The binder covered a patch of β-strands on the target, a SmpA/OmlA family protein from Pseudomonadota, along with neighbouring loops and a short helix. The patch combined exposed hydrophobic side chains with polar and charged ones.

Target sequence: MRIEPFFAAVLLSACGAAENLQQATTMDMIERQVRMPKEALALTRYSRFYTAAKSGEVIGTYVASAHNDLPVGQRRWVKDIYHLPAIDDGGCFIVNVIFDPKTNRVTQAFCNGVA

Starting 65-residue minibinder: QETLSEILESGKRKPTRQEYIQFVLFLKDKGYISSEEAAEAMRDYKVFEKLYKKYSPYMEEYLKQ

Computed backbone of the complex, before any changes:
Amino acid sequence: MRIEPFFAAVLLSACGAAENLQQATTMDMIERQVRMPKEALALTRYSRFYTAAKSGEVIGTYVASAHNDLPVGQRRWVKDIYHLPAIDDGGCFIVNVIFDPKTNRVTQAFCNGVA
Amino acid sequence: QETLSEILESGKRKPTRQEYIQFVLFLKDKGYISSEEAAEAMRDYKVFEKLYKKYSPYMEEYLKQ
Repeated sequence: MRIEPFFAAVLLSACGAAENLQQATTMDMIERQVRMPKEALALTRYSRFYTAAKSGEVIGTYVASAHNDLPVGQRRWVKDIYHLPAIDDGGCFIVNVIFDPKTNRVTQAFCNGVA
Repeated sequence: QETLSEILESGKRKPTRQEYIQFVLFLKDKGYISSEEAAEAMRDYKVFEKLYKKYSPYMEEYLKQ
């Protein structure tokens, strides 16, 4: 009887859980340090969407309402930028966040413009 | 899915922030623009337009990544 296959199977099954943990850790890091714009609501008043850009930065888009079946105060990692909320106005109803994983810093947090 | 260059060259609509922000971040990551230049272009579409005119030759490189 060989024992080696059981270690390999356990390691392979953990890949999805590690990715989910990394995403959650990143969102936690962002949310601990983000300074919301002065005119914005508190962080918890937003449904919050995140993804990684091809360059590696994490982009956050926060909506001051339920959006795409995500309630206010909840957060979601989406698969790419085309699944982020595509809203270009609305002022501080929409907040944009950029996080640089190379420095572990939120580098931008700003409201949309108004029409 | 329209590419950023198709949207900009057609002129039929303005790209969304999500559509142009990755090109801005690409330019910053490659060192073609500073962090300050990137921040301003992400926040202000008129600044992005000026940046695009200057850095449009890099669009082909961006689209290939």

The binder's second helix lay across target A53, I59 and I81, while its third helix met target I98, Q108 and F110. All structures and outcomes here came from computation, and none was measured experimentally.

## Step 1: Q1E/R17K

For the Q1E/R17K variant, the interface was predicted to be weaker than in the starting design. Binder Q1, in the N-terminal loop, had rested against target Y82, and glutamate did not. In helix 2, lysine kept R17's hydrogen bonds to target D88 and N112 but lost its contact with F110, perhaps because it lacks arginine's flat guanidinium group. Either substitution could have been responsible, and neither was kept.

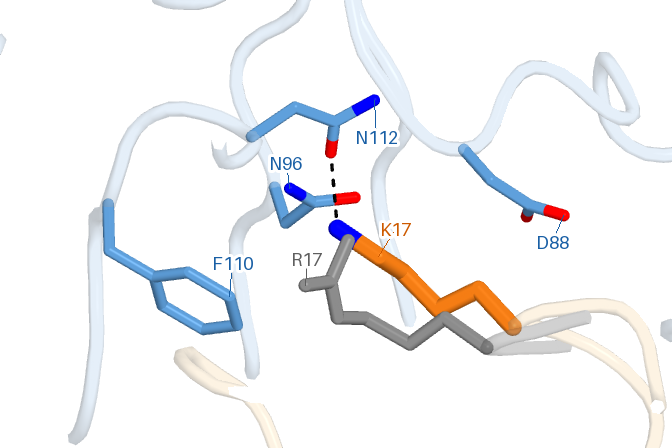
R17K near target D88, N96, F110 and N112, with the old side chain in gray, the new one in orange and target residues in blue. Dashes in these pictures mark polar contacts in a single prediction; only those that persist from model to model count as bonds in the text.

## Step 2: L25Q

L25Q seemed to diminish predicted affinity sharply. Binder L25, in helix 2, had sat against target E57 and I59, and with glutamine the complex could not be placed reliably. A polar amide was probably a poor substitute for leucine against this partly hydrophobic strand surface.

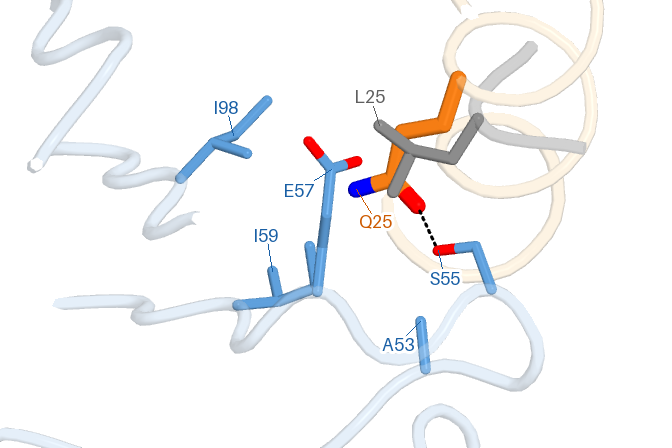
L25Q with target A53, S55, E57, I59 and I98.

## Step 3: Q22F/L25W

As for Q22F/L25W, the binder ended up with much weaker predicted binding. Binder Q22 had touched target A53 and I81 and hydrogen-bonded to the K54 backbone, one helical turn from L25. No trustworthy arrangement emerged for the variant. Phenylalanine cannot supply that side-chain bond, and both rings may have been too bulky, but their effects were not separated.

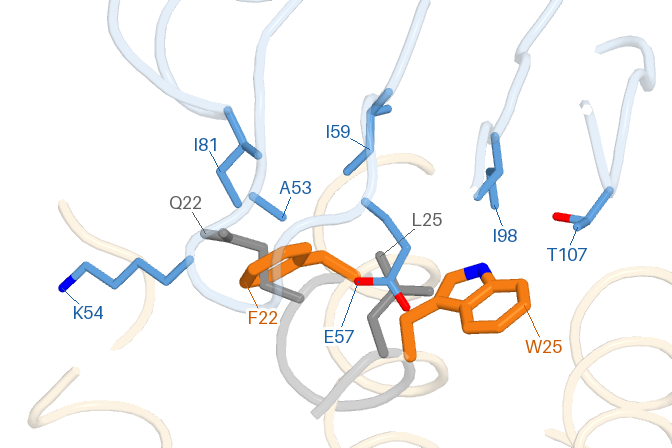
Q22F and L25W with target A53, K54, E57, I59, I81 and I98.

## Step 4: S35E

Against the starting design, the S35E variant won on predicted affinity. Binder S35, in helix 3, had no lasting contact with the target, whereas the longer glutamate reached target T107. Binder D29 also gained a hydrogen bond to target S55. Either contact may have helped, and this became the best design so far.

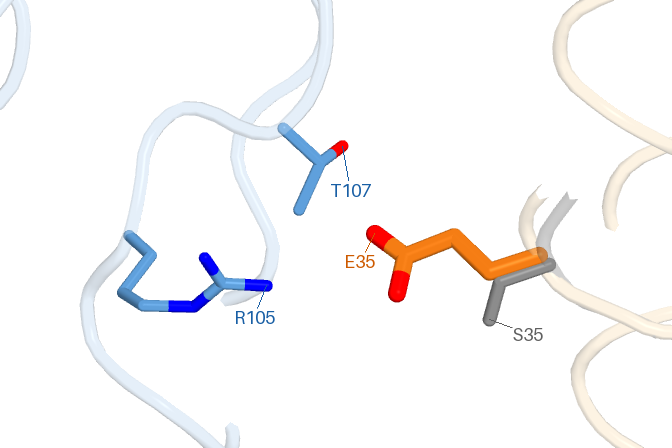
S35E with target R105 and T107.

## Step 5: D29H/R43F

For the D29H/R43F variant, the modelled interface was far weaker. Histidine still touched target S55 but lost binder D29's hydrogen bond to it. In helix 3, phenylalanine stayed against target F110 but lost R43's bond to Q108. Removing D29's negative charge from beside target E57 evidently did not make up for the rest, and the pair was dropped.

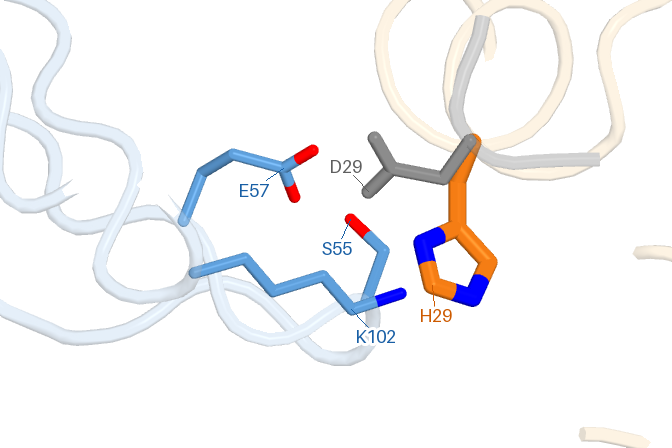
D29H with target S55, E57 and K102.

## Step 6: R43A

R43A seemed to lower predicted affinity. Alanine still touched target F110 but could not hydrogen-bond to Q108. Elsewhere, binder I21 gained contact with target I59, while binder Q65 left target K54. Since phenylalanine had lost the same bond, arginine's polar tip probably offered something that contact with F110 alone did not.

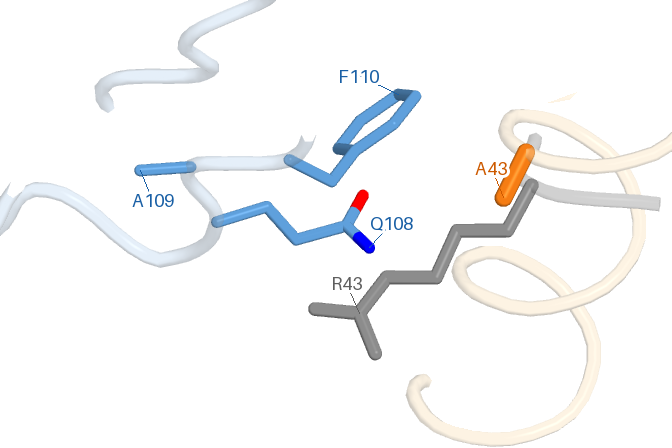
R43A with target Q108, A109 and F110.

## Step 7: Q22L/R43W

As for Q22L/R43W, the binder ended up far worse in predicted binding. The complex was too uncertain to read contacts from. Both substitutions put hydrophobic side chains where the binder had made hydrogen bonds, to the target K54 backbone and to Q108. That was a plausible cause, though neither could be singled out.

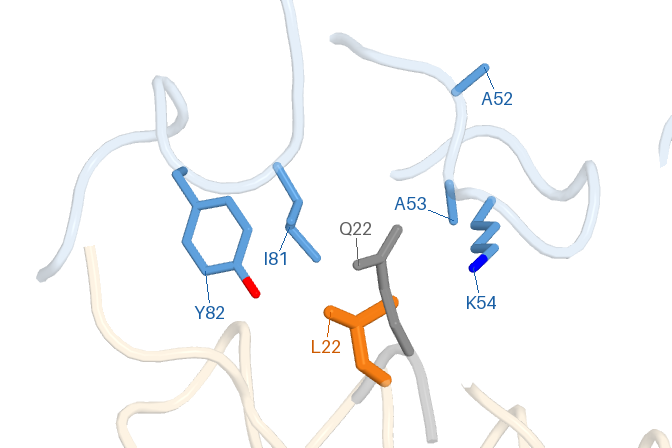
Q22L with target A52, A53, K54, I81 and Y82.

## Step 8: Q18R/E35N

Against the best design so far, the Q18R/E35N variant lost on predicted affinity. Binder Q18, in helix 2, had hydrogen-bonded to the backbone of target I81, L84 and P85 and touched A86. Arginine bonded to the Y82 and L84 backbone and lay against I81, Y82 and A86. The shorter N35 lost hold of target T107, and the binder's D29 bond to target S55 and Q65 contact with target K54 disappeared.

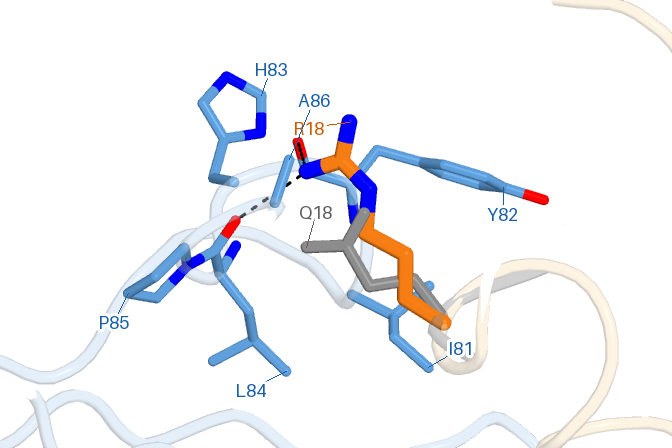
Q18R with target I81, Y82, H83, L84, P85 and A86.

## Step 9: Q18R

For the Q18R variant, the interface was predicted to be about as strong as before, so it was not adopted. Arginine made the same contacts as in step 8, apparently an even trade for glutamine's, and binder Q65 again left target K54. This pointed to E35N as the likely cause of the previous loss.

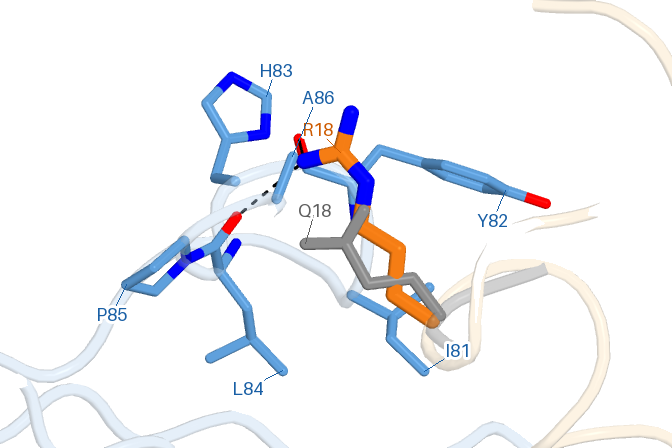
Q18R with target I81, Y82, H83, L84, P85 and A86.

## Step 10: R17S

R17S seemed to cut predicted affinity severely. Serine kept a hydrogen bond to target N112 but lost the F110 contact and the backbone bond to D88. New contacts from binder T16 to target A86 and binder Q18 to target N96 did not compensate. Lysine had also lost F110, which suggested that arginine's reach onto that ring mattered.

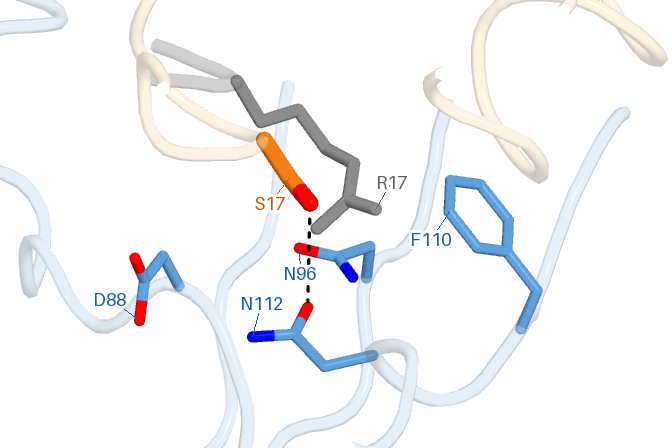
R17S with target D88, N96, F110 and N112.

## Step 11: Y55N

As for Y55N, the binder ended up with better predicted binding, and the substitution was carried forward alongside S35E. Binder position 55 lay in helix 4, and neither tyrosine nor asparagine made a persistent contact with the target. The contacts did not explain the gain.

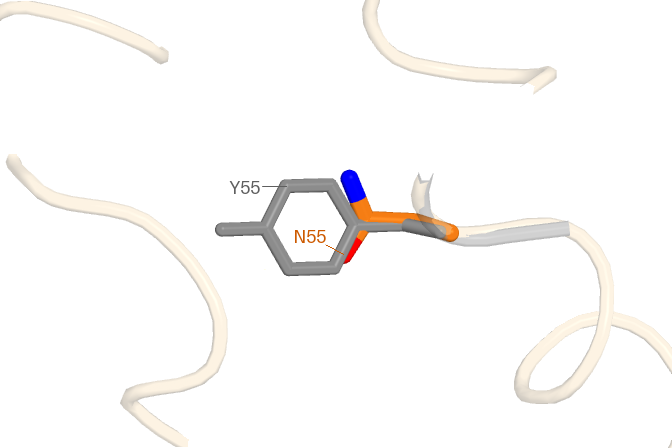
Y55N, with no target residue near enough to be drawn.

## Step 12: Q22N

Against the best design so far, the Q22N variant lost on predicted affinity. Asparagine kept the hydrogen bond to the target K54 backbone but, being one methylene shorter, no longer touched A53 or I81. Binder Q18 rearranged its contacts, and binder R17 came off target F110. The amide alone was apparently not enough, and glutamine's length seemed to count too.

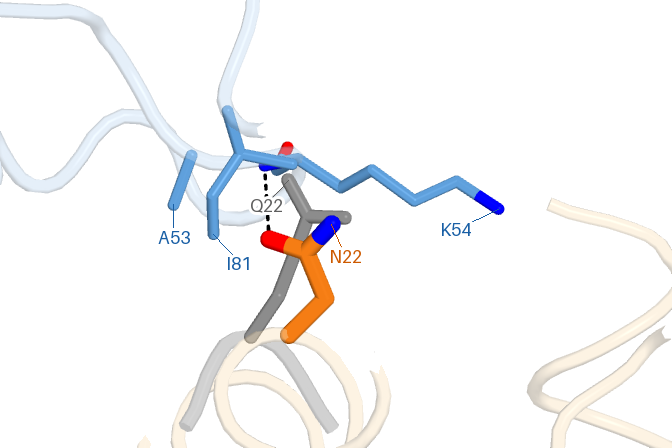
Q22N with target A53, K54 and I81.

## Step 13: Q1W

For the Q1W variant, the computed interface was much weaker. Binder Q1 had leaned on target Y82, but tryptophan found no stable partner, despite the possibility of aromatic stacking. Glutamate had lost the same contact, so glutamine may have suited this spot, although that hardly explained so large a drop.

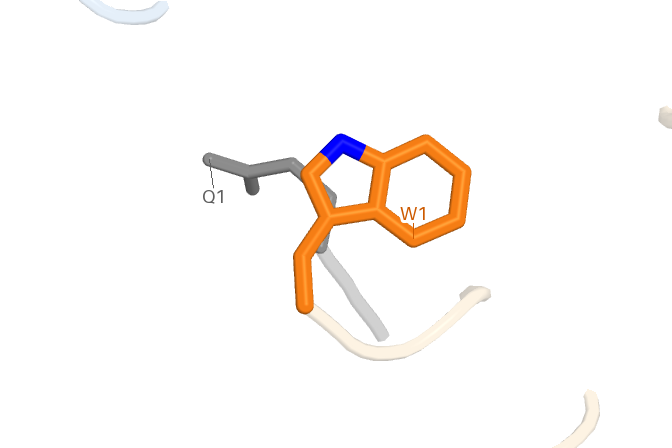
Q1W, with the old binder laid onto the new pose and no target residue near enough to be drawn.

## Step 14: E19N

E19N seemed to reduce predicted affinity. Binder E19, in helix 2, had lain against target Y82, and asparagine touched I81 instead. The longer glutamate probably covered the tyrosine better, and asparagine is also less favorable in a helix.

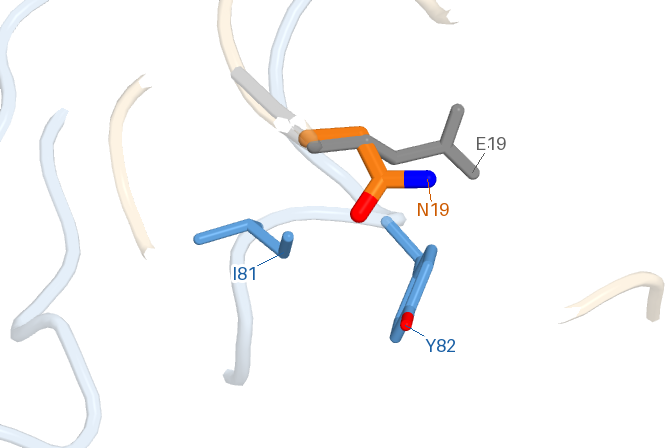
E19N with target I81 and Y82.

## Step 15: Q18A/D29S

As for Q18A/D29S, the binder ended up with stronger predicted binding, and both substitutions were kept. Binder Q18 had been touching target L84 and hydrogen-bonding to T61 and the P85 backbone, whereas alanine simply sat against I81. S29 only grazed target S55 and E57, giving up D29's bond to S55 but removing a negative charge near E57.

Binder T16 gained contact with target A86, and binder R17 met target N96 while losing its backbone bond to D88. Less repulsion or a closer fit may have outweighed the lost bonds, but neither substitution was tried alone.

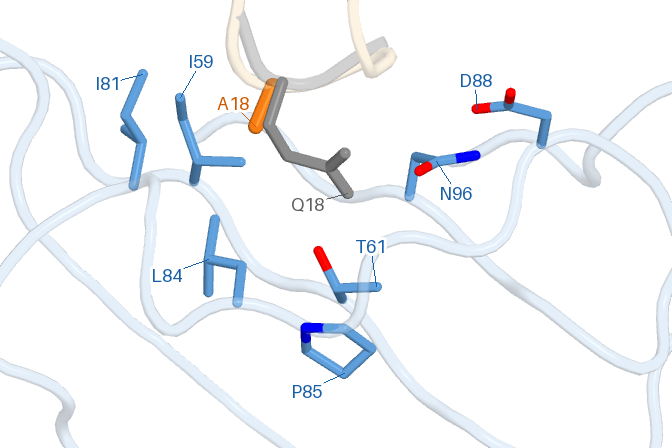
Q18A with target I59, T61, I81, L84, P85, D88 and N96.

## Step 16: L63E

Against the best design so far, the L63E variant roughly tied on predicted affinity and was not retained. Neither side chain at this position in binder helix 4 engaged the target, which fitted the lack of an effect.

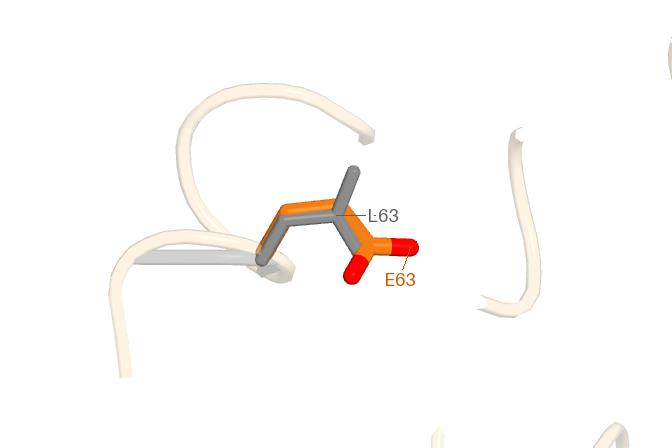
L63E, with no target residue near enough to be drawn.

## Step 17: E19K/I21Y

For the E19K/I21Y variant, the predicted interface was far weaker. Binder E19 had rested on target Y82 and binder I21 on target I59. Lysine only brushed Y82, while tyrosine skimmed I59, I81, N96, I98 and F110 without settling against them. Binder Q1, T16 and R17 also lost their contacts with target Y82, A86 and N96, respectively. The larger ring may have propped the helix away, but the charge reversal could also have contributed.

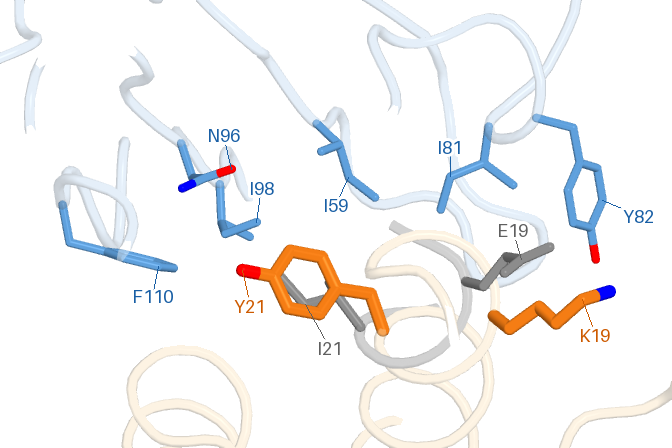
E19K and I21Y with target I59, I81, Y82, N96, I98 and F110.

## The final design and what the target favored

The best design overall came from step 15 and carried Q18A/D29S/S35E/Y55N. It was predicted to bind far better than the start, with a confidently modelled interface.

Final sequence: QETLSEILESGKRKPTRAEYIQFVLFLKSKGYISEEEAAEAMRDYKVFEKLYKKNSPYMEEYLKQ

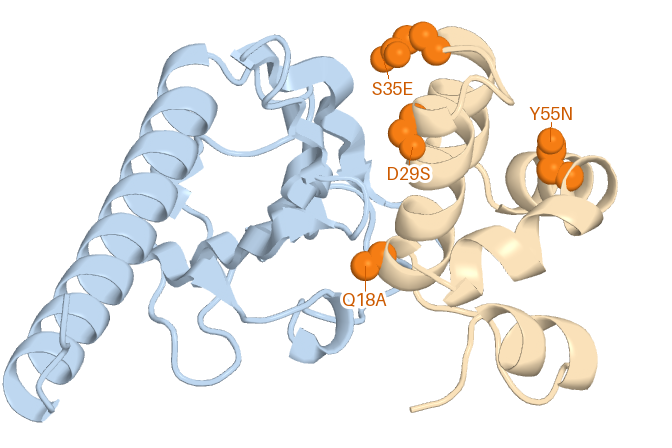
The final complex, with the target in pale blue, the binder in pale orange and side chains that differ from the start as orange spheres.

The predictions favored a core of medium-sized hydrophobic side chains, with binder I21 and L25 on target I59, and binder L25 and M42 on target I98. Around it, they favored long polar side chains that could both pack and hydrogen-bond. Binder R17 joined target F110 and N112, R43 joined F110 and Q108, and Q22 joined A53, I81 and the K54 backbone. Binder Q1 and E19 covered target Y82. Binder K28 formed a salt bridge with target E57, though neither it nor M42 was varied.

Small side chains at binder positions 18 and 29 were favored as a pair. Glutamate was preferred at 35, although its contact with target T107 did not persist in the final model, and the benefit of N55 remained unexplained.

The predictions argued against shortening binder R17, E19, Q22 or R43, or making L25 polar. Every variant that added an aromatic side chain at the interface also fared much worse, although most of those carried a second substitution.